Client: The target is a B3 domain-containing protein of the At2g33720 family, from Phaseoleae.

Target sequence: MTTMNPQNVQENLETTEQEDDSDPETLESQAGPWKIKKKLQIFDLNKRLLVLKRQAERFVLPVLEASDDEIEKGYEVDIWDVDTKTTHSLIFQKRSKSYVFTGNWNEDFCKRRDLKLYDTVGLYWDPSNKCFDFSVLEVRKDRV

Starting nanobody, numbered sequentially along the chain: EVQLVESGGGLVQAGGSLRLSCVASGIDISNSWMAWYRQPPGNERDWVATIGSARTYYADSVKGRFTVSRDNAKNTLYLQMNSLEPEDTATYYCWDRNSDIWGQGTLVTVSS

Computed backbone of the complex, before any changes:
């Protein structure tokens, strides 16, 4: 059955990384360095993209030159969309049990890229360019 | 056609200042992801500073001394370099990530 259980929406996010049954490697590096892969849920299709606490602590917080107070107030970060080769910004902010990318998320990502439920997006920190790279990694084939 | 042209380099005493310019033609660099790189003599090209949509970013070796900025009306990227040190000697290049275009470079020599 395809009906989601609302109480378990975030459960799909905790399984973001599938272990390859195979060796690591060359194909996974071709799939990119996407440390944050997220299959979009209904709550991600408006004003914010939810980032799990463990993902934020491993892949976002260590690379930002921001204090805890700045993150609580909202810290503006630059985003490079690798698919469209365009520059955007989002606000990274702490919530009670998680973190979010918010600010221009709806306008510059959801609307601009026509993001839909269950599309998969990726984010990673690019140390060479000092920004987060964004891509739409997978689009559900039955949407238009 | 499309190009980036750096200028403003030259010889300067340690402790001095220079402002580099990177004038874009054939493309609009408003809100582009742009960066300054430098190549010291006989060495690889190193990242210096970046201007994004929201923030500026600096290599640790230049923080507090260099400032990157952009004048959209003049379609020009700047690098203000203060408190110059001999290790800042290099050819400086601008790069526009959105178009993947590099300038030809401008030489900065800092003498002690």
């Amino acid at each position: 059955m395809t009906t989601m259980n609302p109480q378990n929406v975030q459960e799909n996010l905790e399984t973001t990384e599938q272990e390859d049954d195979s060796d690591p490697e060359t194909l996974e590096s071709q799939a990119g360095p996407w440390k944050i892969k997220k299959k979009l849920q209904i709550f991600d299709l408006n004003k914010r993209l939810l980032v799990l606490k463990r993902q934020a602590e491993r892949f976002v917080l260590p690379v930002l030159e921001a204090s805890d107070d700045e993150i609580e107030k909202g810290y503006e970060v630059d985003i490079w969309d690798v698919d469209t080769k365009t520059t955007h910004s989002l606000i990274f902010q702490k919530r009670s049990k998680s973190y979010v990318f918010t600010g221009n998320w709806n306008e510059d990502f959801c609307k601009r890229r026509d993001l839909k439920l269950y599309d998969t997006v990726g984010l990673y920190w690019d140390p060479s360019n000092k920004c987060f790279d964004f891509s739409v990694l997978e689009v559900r084939k039955d949407r238009v | 056609e499309v190009q980036l042209v750096e200028s403003g380099g030259g010889l300067v005493q340690a402790g001095g200042s220079l402002r580099l310019s990177c004038v874009a033609s054939g493309i609009d660099i408003s809100n582009s992801w742009m960066a300054w790189y430098r190549q010291p003599p006989g060495n690889e090209r190193d990242w210096v500073a970046t201007i994004g949509s929201a923030r500026t970013y600096y290599a640790d070796s230049v923080k507090g001394r260099f400032t990157v900025s952009r004048d959209n009306a003049k379609n020009t990227l700047y690098l203000q370099m203060n408190s110059l040190e001999p290790e800042d000697t290099a050819t400086y290049y601008c790069w526009d990530r959105n178009s993947d275009i590099w300038g030809q470079g401008t030489l900065v020599t800092v003498s002690s």

Consultant: Every structure and every shift in binding discussed here comes from computation, not measurement.

Client: The first trial changes the binder's Arg97 to Gly. What happens?

Consultant: Arg97, in CDR3, lies against the target's Trp80 and Asn129 and forms salt bridges with its Asp126 and Asp133. With glycine, the modelled interaction gets much weaker. No reliable binding arrangement emerges, probably because both the positive charge and the packing surface are gone.

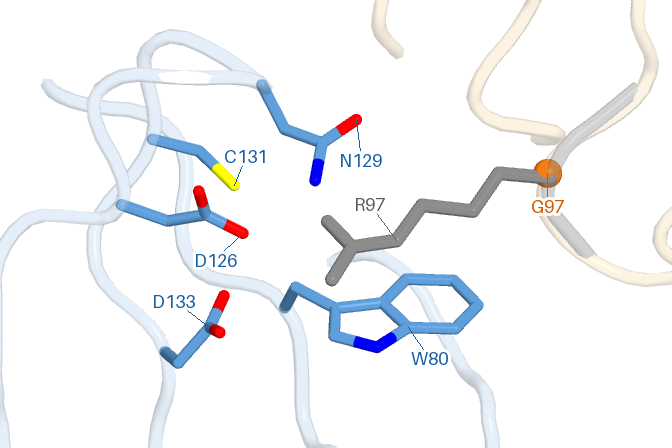
Arg97 to Gly, overlaid on the baseline pose, with the old side chain gray, the new residue orange, and target Trp80, Asp126, Asn129 and Asp133 blue. Here and below, any dashes link polar atoms that lie close in one sampled model; the text counts only contacts that most of the models share.

Client: What about Arg55 to Glu, in CDR2?

Consultant: Arg55 rests on target Tyr75 and hydrogen-bonds to the backbone of target Glu76, while its own backbone bonds to target Asp78. The mutant is a far poorer predicted binder and cannot be placed with confidence. The target's acidic residues here plausibly repel glutamate.

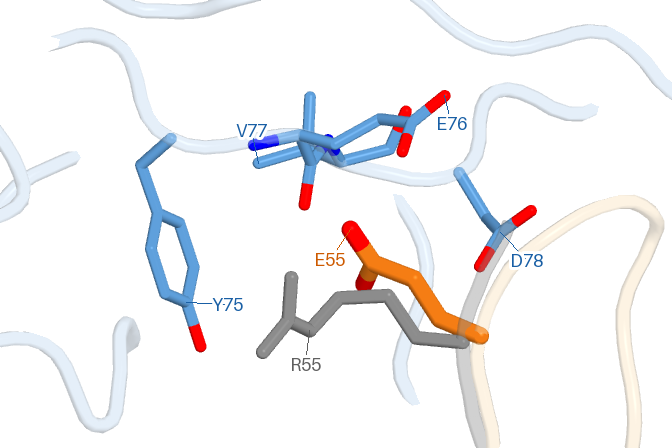
Arg55 to Glu, overlaid on the baseline pose beside target Tyr75, Glu76 and Asp78.

Client: And Asn31 to Ser, Trp95 to Ser and Asn98 to Trp together?

Consultant: Asn31 in CDR1 grazes target Thr87, and Trp95 in CDR3 grazes target Asn129. The binder's Asn98 sits against the target's Trp80 and hydrogen-bonds to its Thr87. Predicted affinity decreases sharply, leaving the pose uncertain. Replacing a small polar side chain with a bulky ring may contribute, but the three effects cannot be separated.

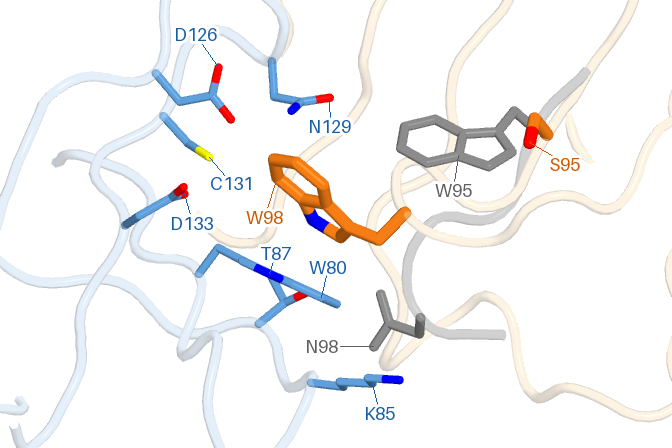
Asn98 to Trp and Trp95 to Ser, overlaid on the baseline pose near target Trp80, Thr87 and Asn129.

Client: How does Gly52 to Arg fare?

Consultant: This CDR2 glycine only brushes target Asp78. The variant comes out far behind in the prediction, with no dependable pose. Although an acidic partner is nearby, there may be too little room for arginine.

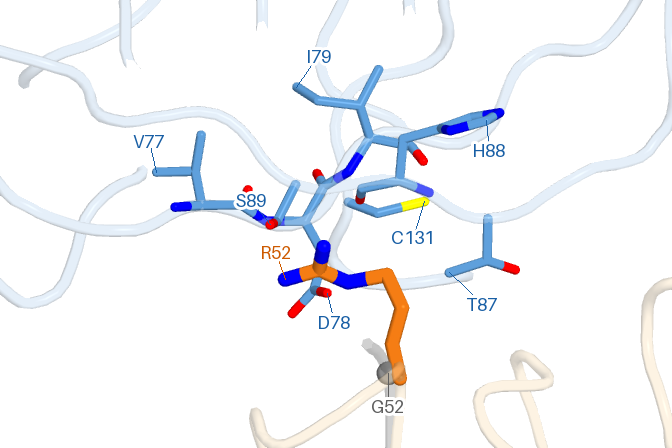
Gly52 to Arg, overlaid on the baseline pose near target Asp78, Thr87 and His88.

Client: Suppose Ser32 to Arg, Tyr57 to Glu and Arg97 to Gln are combined?

Consultant: Ser32 in CDR1 just reaches target Thr87. Tyr57 in CDR2 hydrogen-bonds to the target's Asp78 and leans on its Lys130, while the binder's Arg97 pairs with target Asp126 and Asp133. The combination is predicted to be very damaging, and its contacts are unresolved. Losing the charge at position 97 is a plausible cause, though the other mutations may share the blame.

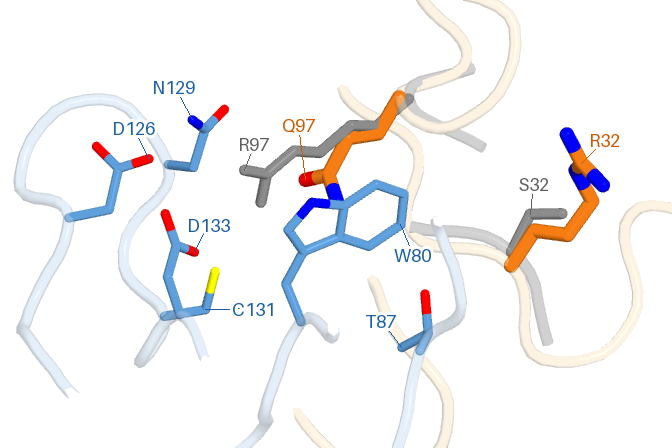
Arg97 to Gln and Ser32 to Arg, overlaid on the baseline pose near target Thr87, Asp126 and Asp133.

Client: What does Arg55 to Lys do?

Consultant: It keeps the charge of the arginine that meets target Tyr75 and Glu76. The modelled interaction gets weaker, and no clear pose emerges. Charge alone seems insufficient: arginine's flat guanidinium group can stack and hydrogen-bond in ways that lysine's amine cannot.

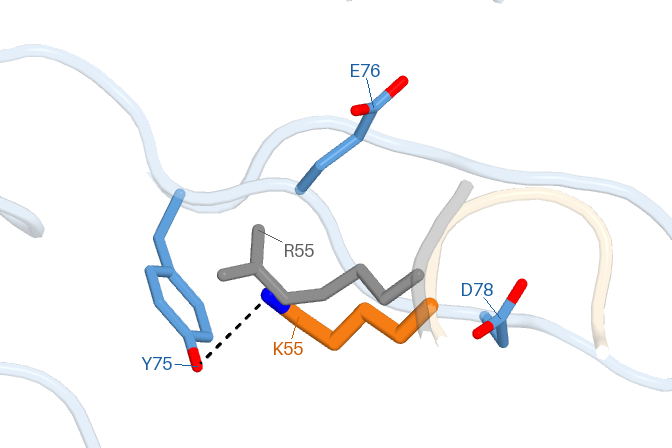
Arg55 to Lys, with target Tyr75, Glu76 and Asp78.

Client: And Trp33 to Leu, in CDR1?

Consultant: Trp33 spreads across the target's Asp78, Trp80, Thr87, Asn129, Lys130 and Cys131, with its backbone bonded to that threonine. Predicted affinity increases, and this design becomes the baseline. Leucine keeps the backbone bond and nestles against target Thr87 and Cys131.

In CDR2, Ser53 gains a hydrogen bond to target Asp78 as Tyr57 loses its own, and the binder's Ala54 and Arg55 gain packing against target Val77 and Glu76, respectively. The smaller side chain may let this neighbouring loop settle more closely.

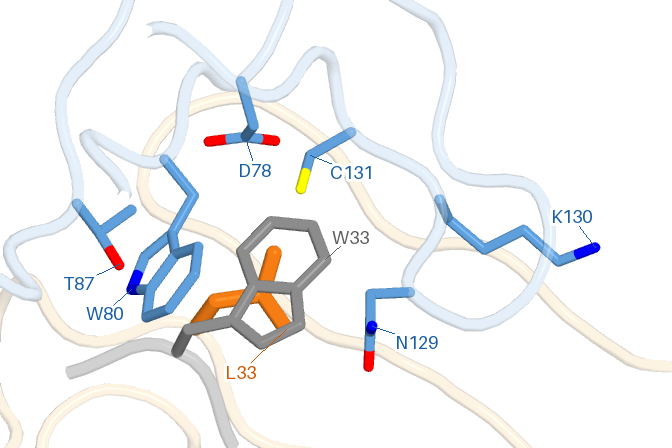
Trp33 to Leu, with target Trp80, Thr87, Asn129 and Cys131.

Client: With Leu33 in place, what comes of Arg55 to Phe?

Consultant: Arg55 now hydrogen-bonds to target Tyr75 and lies against both it and the adjacent Glu76. Phenylalanine makes a much poorer predicted binder, whose placement is uncertain. Its ring offers packing but lacks the charge and hydrogen-bond donors that this site appears to favor.

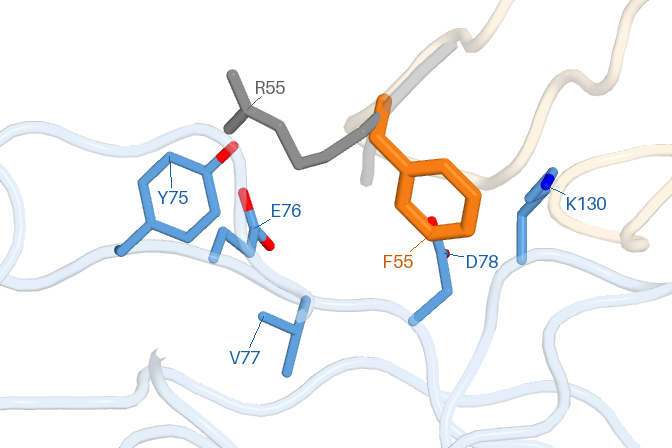
Arg55 to Phe, overlaid on the baseline pose beside target Tyr75, Glu76 and Asp78.

Client: And Arg55 to Tyr?

Consultant: The same contacts with target Tyr75 and Glu76 are at stake. This variant falls far behind in the prediction, again without a trustworthy pose. A ring with a hydroxyl apparently cannot replace arginine's combination of reach, charge and bonding geometry.

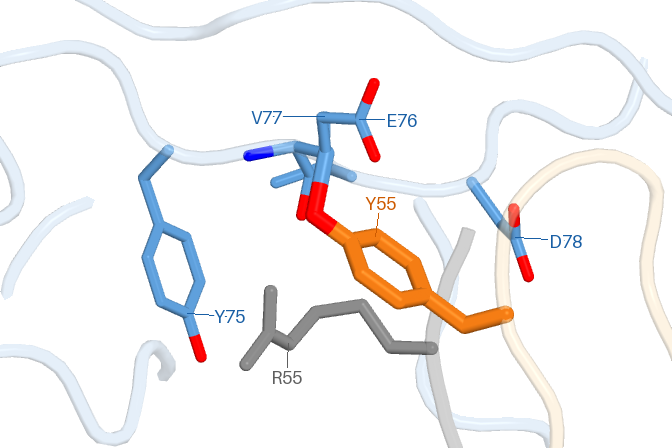
Arg55 to Tyr, with target Tyr75, Glu76, Val77 and Asp78.

Client: What about Asp28 to Thr, Asn98 to Asp and Ser99 to Ala?

Consultant: Asp28 in CDR1 and Ser99 in CDR3 have no lasting contact with the target. Asn98 hydrogen-bonds to the target's Trp80 and Thr87 and touches its Thr86. The set is predicted to be advantageous, so all three mutations join the baseline.

Asp98 still touches target Thr86 and bonds to the side chain and backbone of target Thr87, but now simply rests against the tryptophan. The hydrogen bond that Ser53 gained to target Asp78 disappears, as does a salt bridge from binder Lys63 to target Glu65. These contacts do not explain the gain, and no single mutation can take the credit.

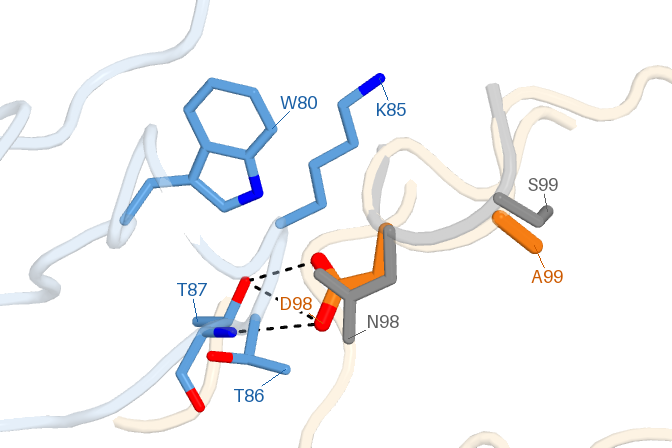
Asn98 to Asp and Ser99 to Ala, with target Trp80, Thr86 and Thr87.

Client: How do Gly52 to Thr, Arg97 to Lys and Asp98 to Glu do together?

Consultant: Gly52 skims target Asp78, Arg97 pairs with target Asp126 and Asp133, and Asp98 bonds to target Thr87. The modelled interaction becomes far weaker. Thr52 adds a hydrogen bond to target Asp78 and Glu98 still holds target Thr87, but Lys97 keeps only the packing, without the salt bridges. The binder's Leu33 also lets go of target Thr87. These losses probably outweigh the new bond, though no mutation is isolated.

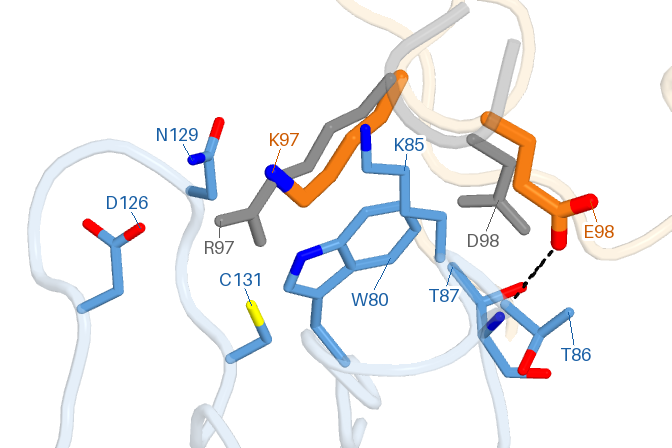
Asp98 to Glu and Arg97 to Lys, with target Trp80, Thr87, Asp126 and Asn129.

Client: What happens with Arg97 to Phe?

Consultant: Besides forming its salt bridges, Arg97 lies along target Trp80 and Asn129. Predicted affinity decreases steeply, and the binder finds no convincing position. Bulk alone seems inadequate here, since phenylalanine cannot pair with the target's aspartates.

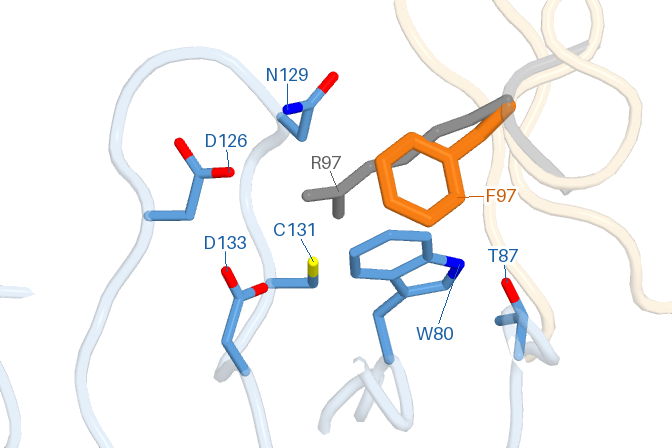
Arg97 to Phe, overlaid on the baseline pose near target Trp80, Asp126 and Asp133.

Client: And Thr56 to Ile?

Consultant: Thr56, in CDR2, makes no consistent contact with the target. The mutant is a better predicted binder and becomes the baseline. Isoleucine has no steady contact either, although the binder's Asp98 gains a hydrogen bond to target Trp80. An indirect effect on loop shape is possible, but the contacts leave the cause open.

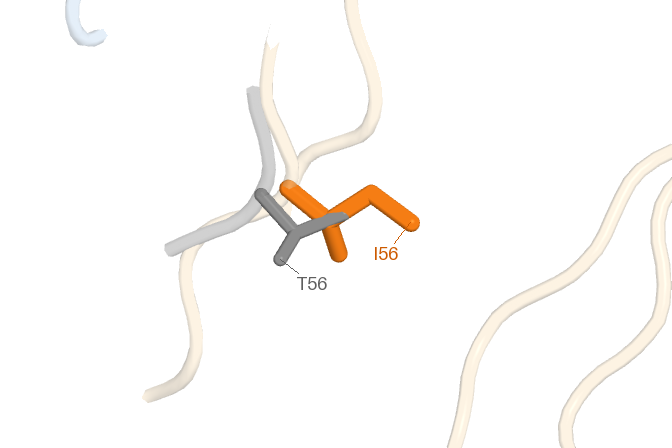
Thr56 to Ile, with no target residue close enough to be drawn.

Client: What follows from Leu33 to Met, Ala54 to Leu and Tyr57 to His?

Consultant: Leu33 touches target Thr87 and Cys131, Ala54 fits against target Glu76, Val77 and Asp78, and Tyr57 rests on target Lys130. Together the mutations are predicted to be highly damaging, with no reliable pose. Leucine at position 54 might crowd the target strand, but any of the three could be responsible.

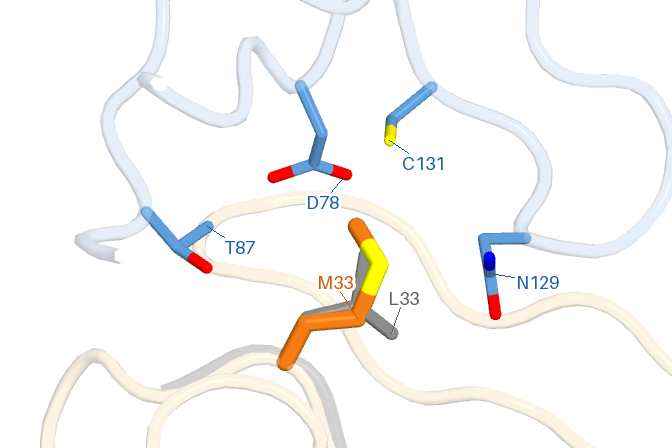
Leu33 to Met, overlaid on the baseline pose near target Thr87, Asn129 and Cys131.

Client: And Leu33 to Tyr by itself?

Consultant: Leucine sits against target Thr87 and Cys131, with a backbone hydrogen bond to the former. Tyrosine comes out far behind in the prediction. It still touches target Thr87 and bonds to the backbone of target Asn129, but the original backbone bond and the cysteine contact vanish. The binder's Trp95 also leaves target Asn129, and Asp98 loses its bond to target Trp80. Taken with the tryptophan comparison, this suggests that a compact aliphatic side chain fits better than an aromatic one.

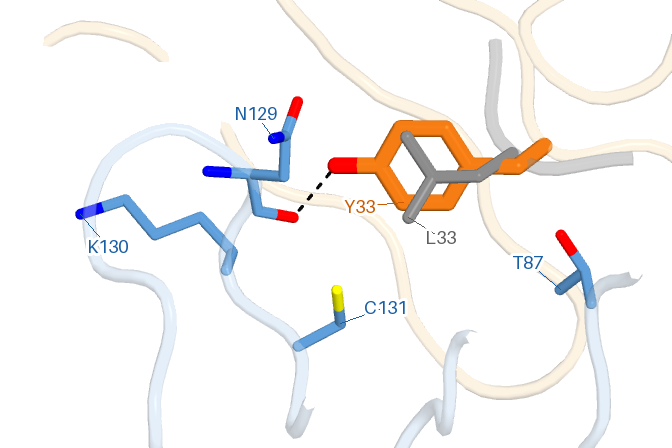
Leu33 to Tyr, with target Thr87, Asn129, Lys130 and Cys131.

Client: How about Asp98 to Ser?

Consultant: Asp98 hydrogen-bonds to the target's Trp80 and Thr87 and lies against its Thr86. The modelled interaction weakens. Serine touches target Trp80 and bonds to the backbone of target Lys85 instead, while the binder's Leu33 loses its packing against target Thr87. Serine is probably too short to span the partners that aspartate or asparagine can reach.

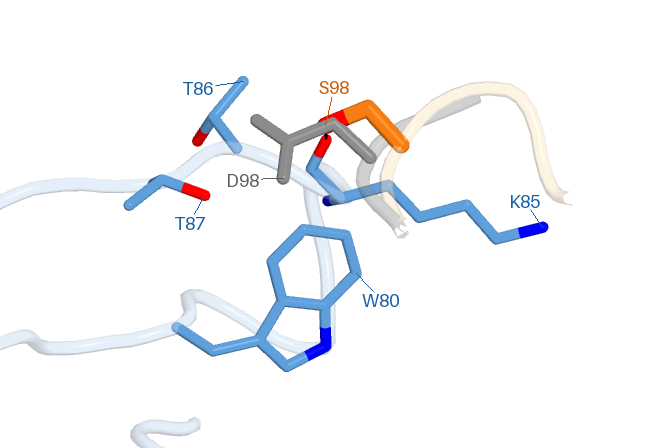
Asp98 to Ser, with target Trp80, Lys85, Thr86 and Thr87.

Client: What about Thr28 to Asp, Leu33 to Pro and Gly52 to Ser?

Consultant: Thr28 has no stable partner on the target, Leu33 bonds through its backbone to target Thr87, and Gly52 scarcely meets target Asp78. The result is a far poorer predicted binder with an unresolved pose. Proline lacks a backbone amide hydrogen and restricts the chain, so it could disrupt that bond, although its effect is not isolated.

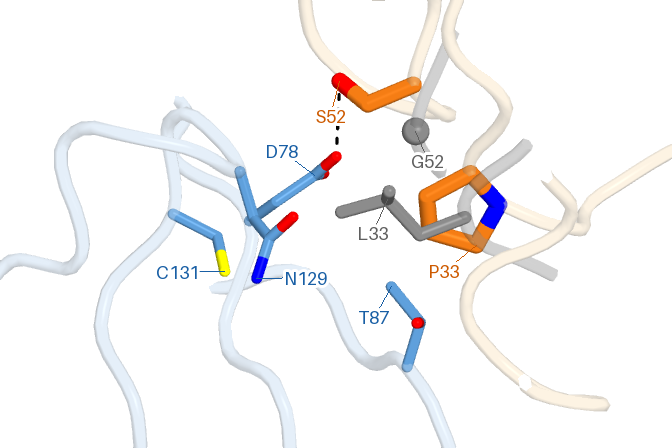
Leu33 to Pro and Gly52 to Ser, overlaid on the baseline pose near target Asp78, Thr87 and Cys131.

Client: And Tyr57 to Arg?

Consultant: Tyr57 lies against target Lys130. Predicted affinity decreases. Arginine keeps that contact and adds a salt bridge to the target's Glu65, a hydrogen bond to its Val63 backbone and packing against its Trp125. However, the binder's Arg55 loses its hydrogen bond to target Tyr75. That loss, or the cost of confining a flexible charged side chain, may outweigh the additions.

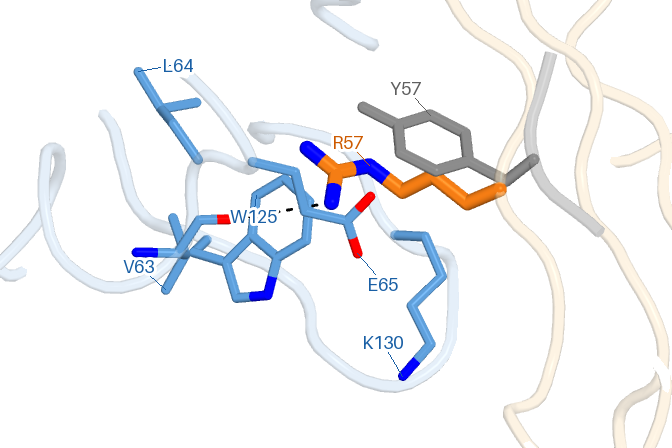
Tyr57 to Arg, with target Val63, Glu65, Trp125 and Lys130.

Client: Which design is best overall?

Consultant: The one carrying Asp28 to Thr, Trp33 to Leu, Thr56 to Ile, Asn98 to Asp and Ser99 to Ala. It comes out far ahead of the starting nanobody in the prediction, and its interface is modelled with confidence.

Its sequence is: EVQLVESGGGLVQAGGSLRLSCVASGITISNSLMAWYRQPPGNERDWVATIGSARIYYADSVKGRFTVSRDNAKNTLYLQMNSLEPEDTATYYCWDRDADIWGQGTLVTVSS

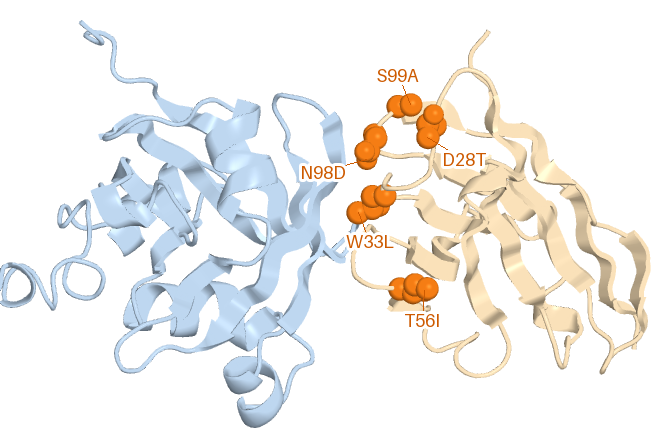
The whole final complex, with the target pale blue, the binder pale orange and the side chains that differ from the start as orange spheres.

Client: So what does this target want from a binder?

Consultant: The predictions favor arginine at binder positions 55 and 97. Arg55 engages the target's Tyr75 and Glu76 backbone, while Arg97 lies against its Trp80 and Asn129 and pairs with its Asp126 and Asp133. The backbone of binder residues 53 to 55 holds target Asp78.

Around these, the predictions favor a compact hydrophobic leucine at 33 against target Thr87 and Cys131, and an aspartate-sized polar group at 98 bonding to target Trp80 and Thr87. The binder's aromatic Tyr57 and framework Trp47 cover target Lys130, and its Trp95 meets target Asn129. Isoleucine is preferred to threonine at 56, apparently for indirect reasons.

The predictions argue against replacing either arginine, even with lysine, and against an aromatic ring at 33, serine at 98, or arginine at 52 or 57. Keeping Gly52 and Ala54 also looks prudent, although the evidence on Ala54, like that on lysine at 97, comes only from combined mutations. In these models, extra contacts tend not to pay when they displace existing hydrogen bonds and salt bridges.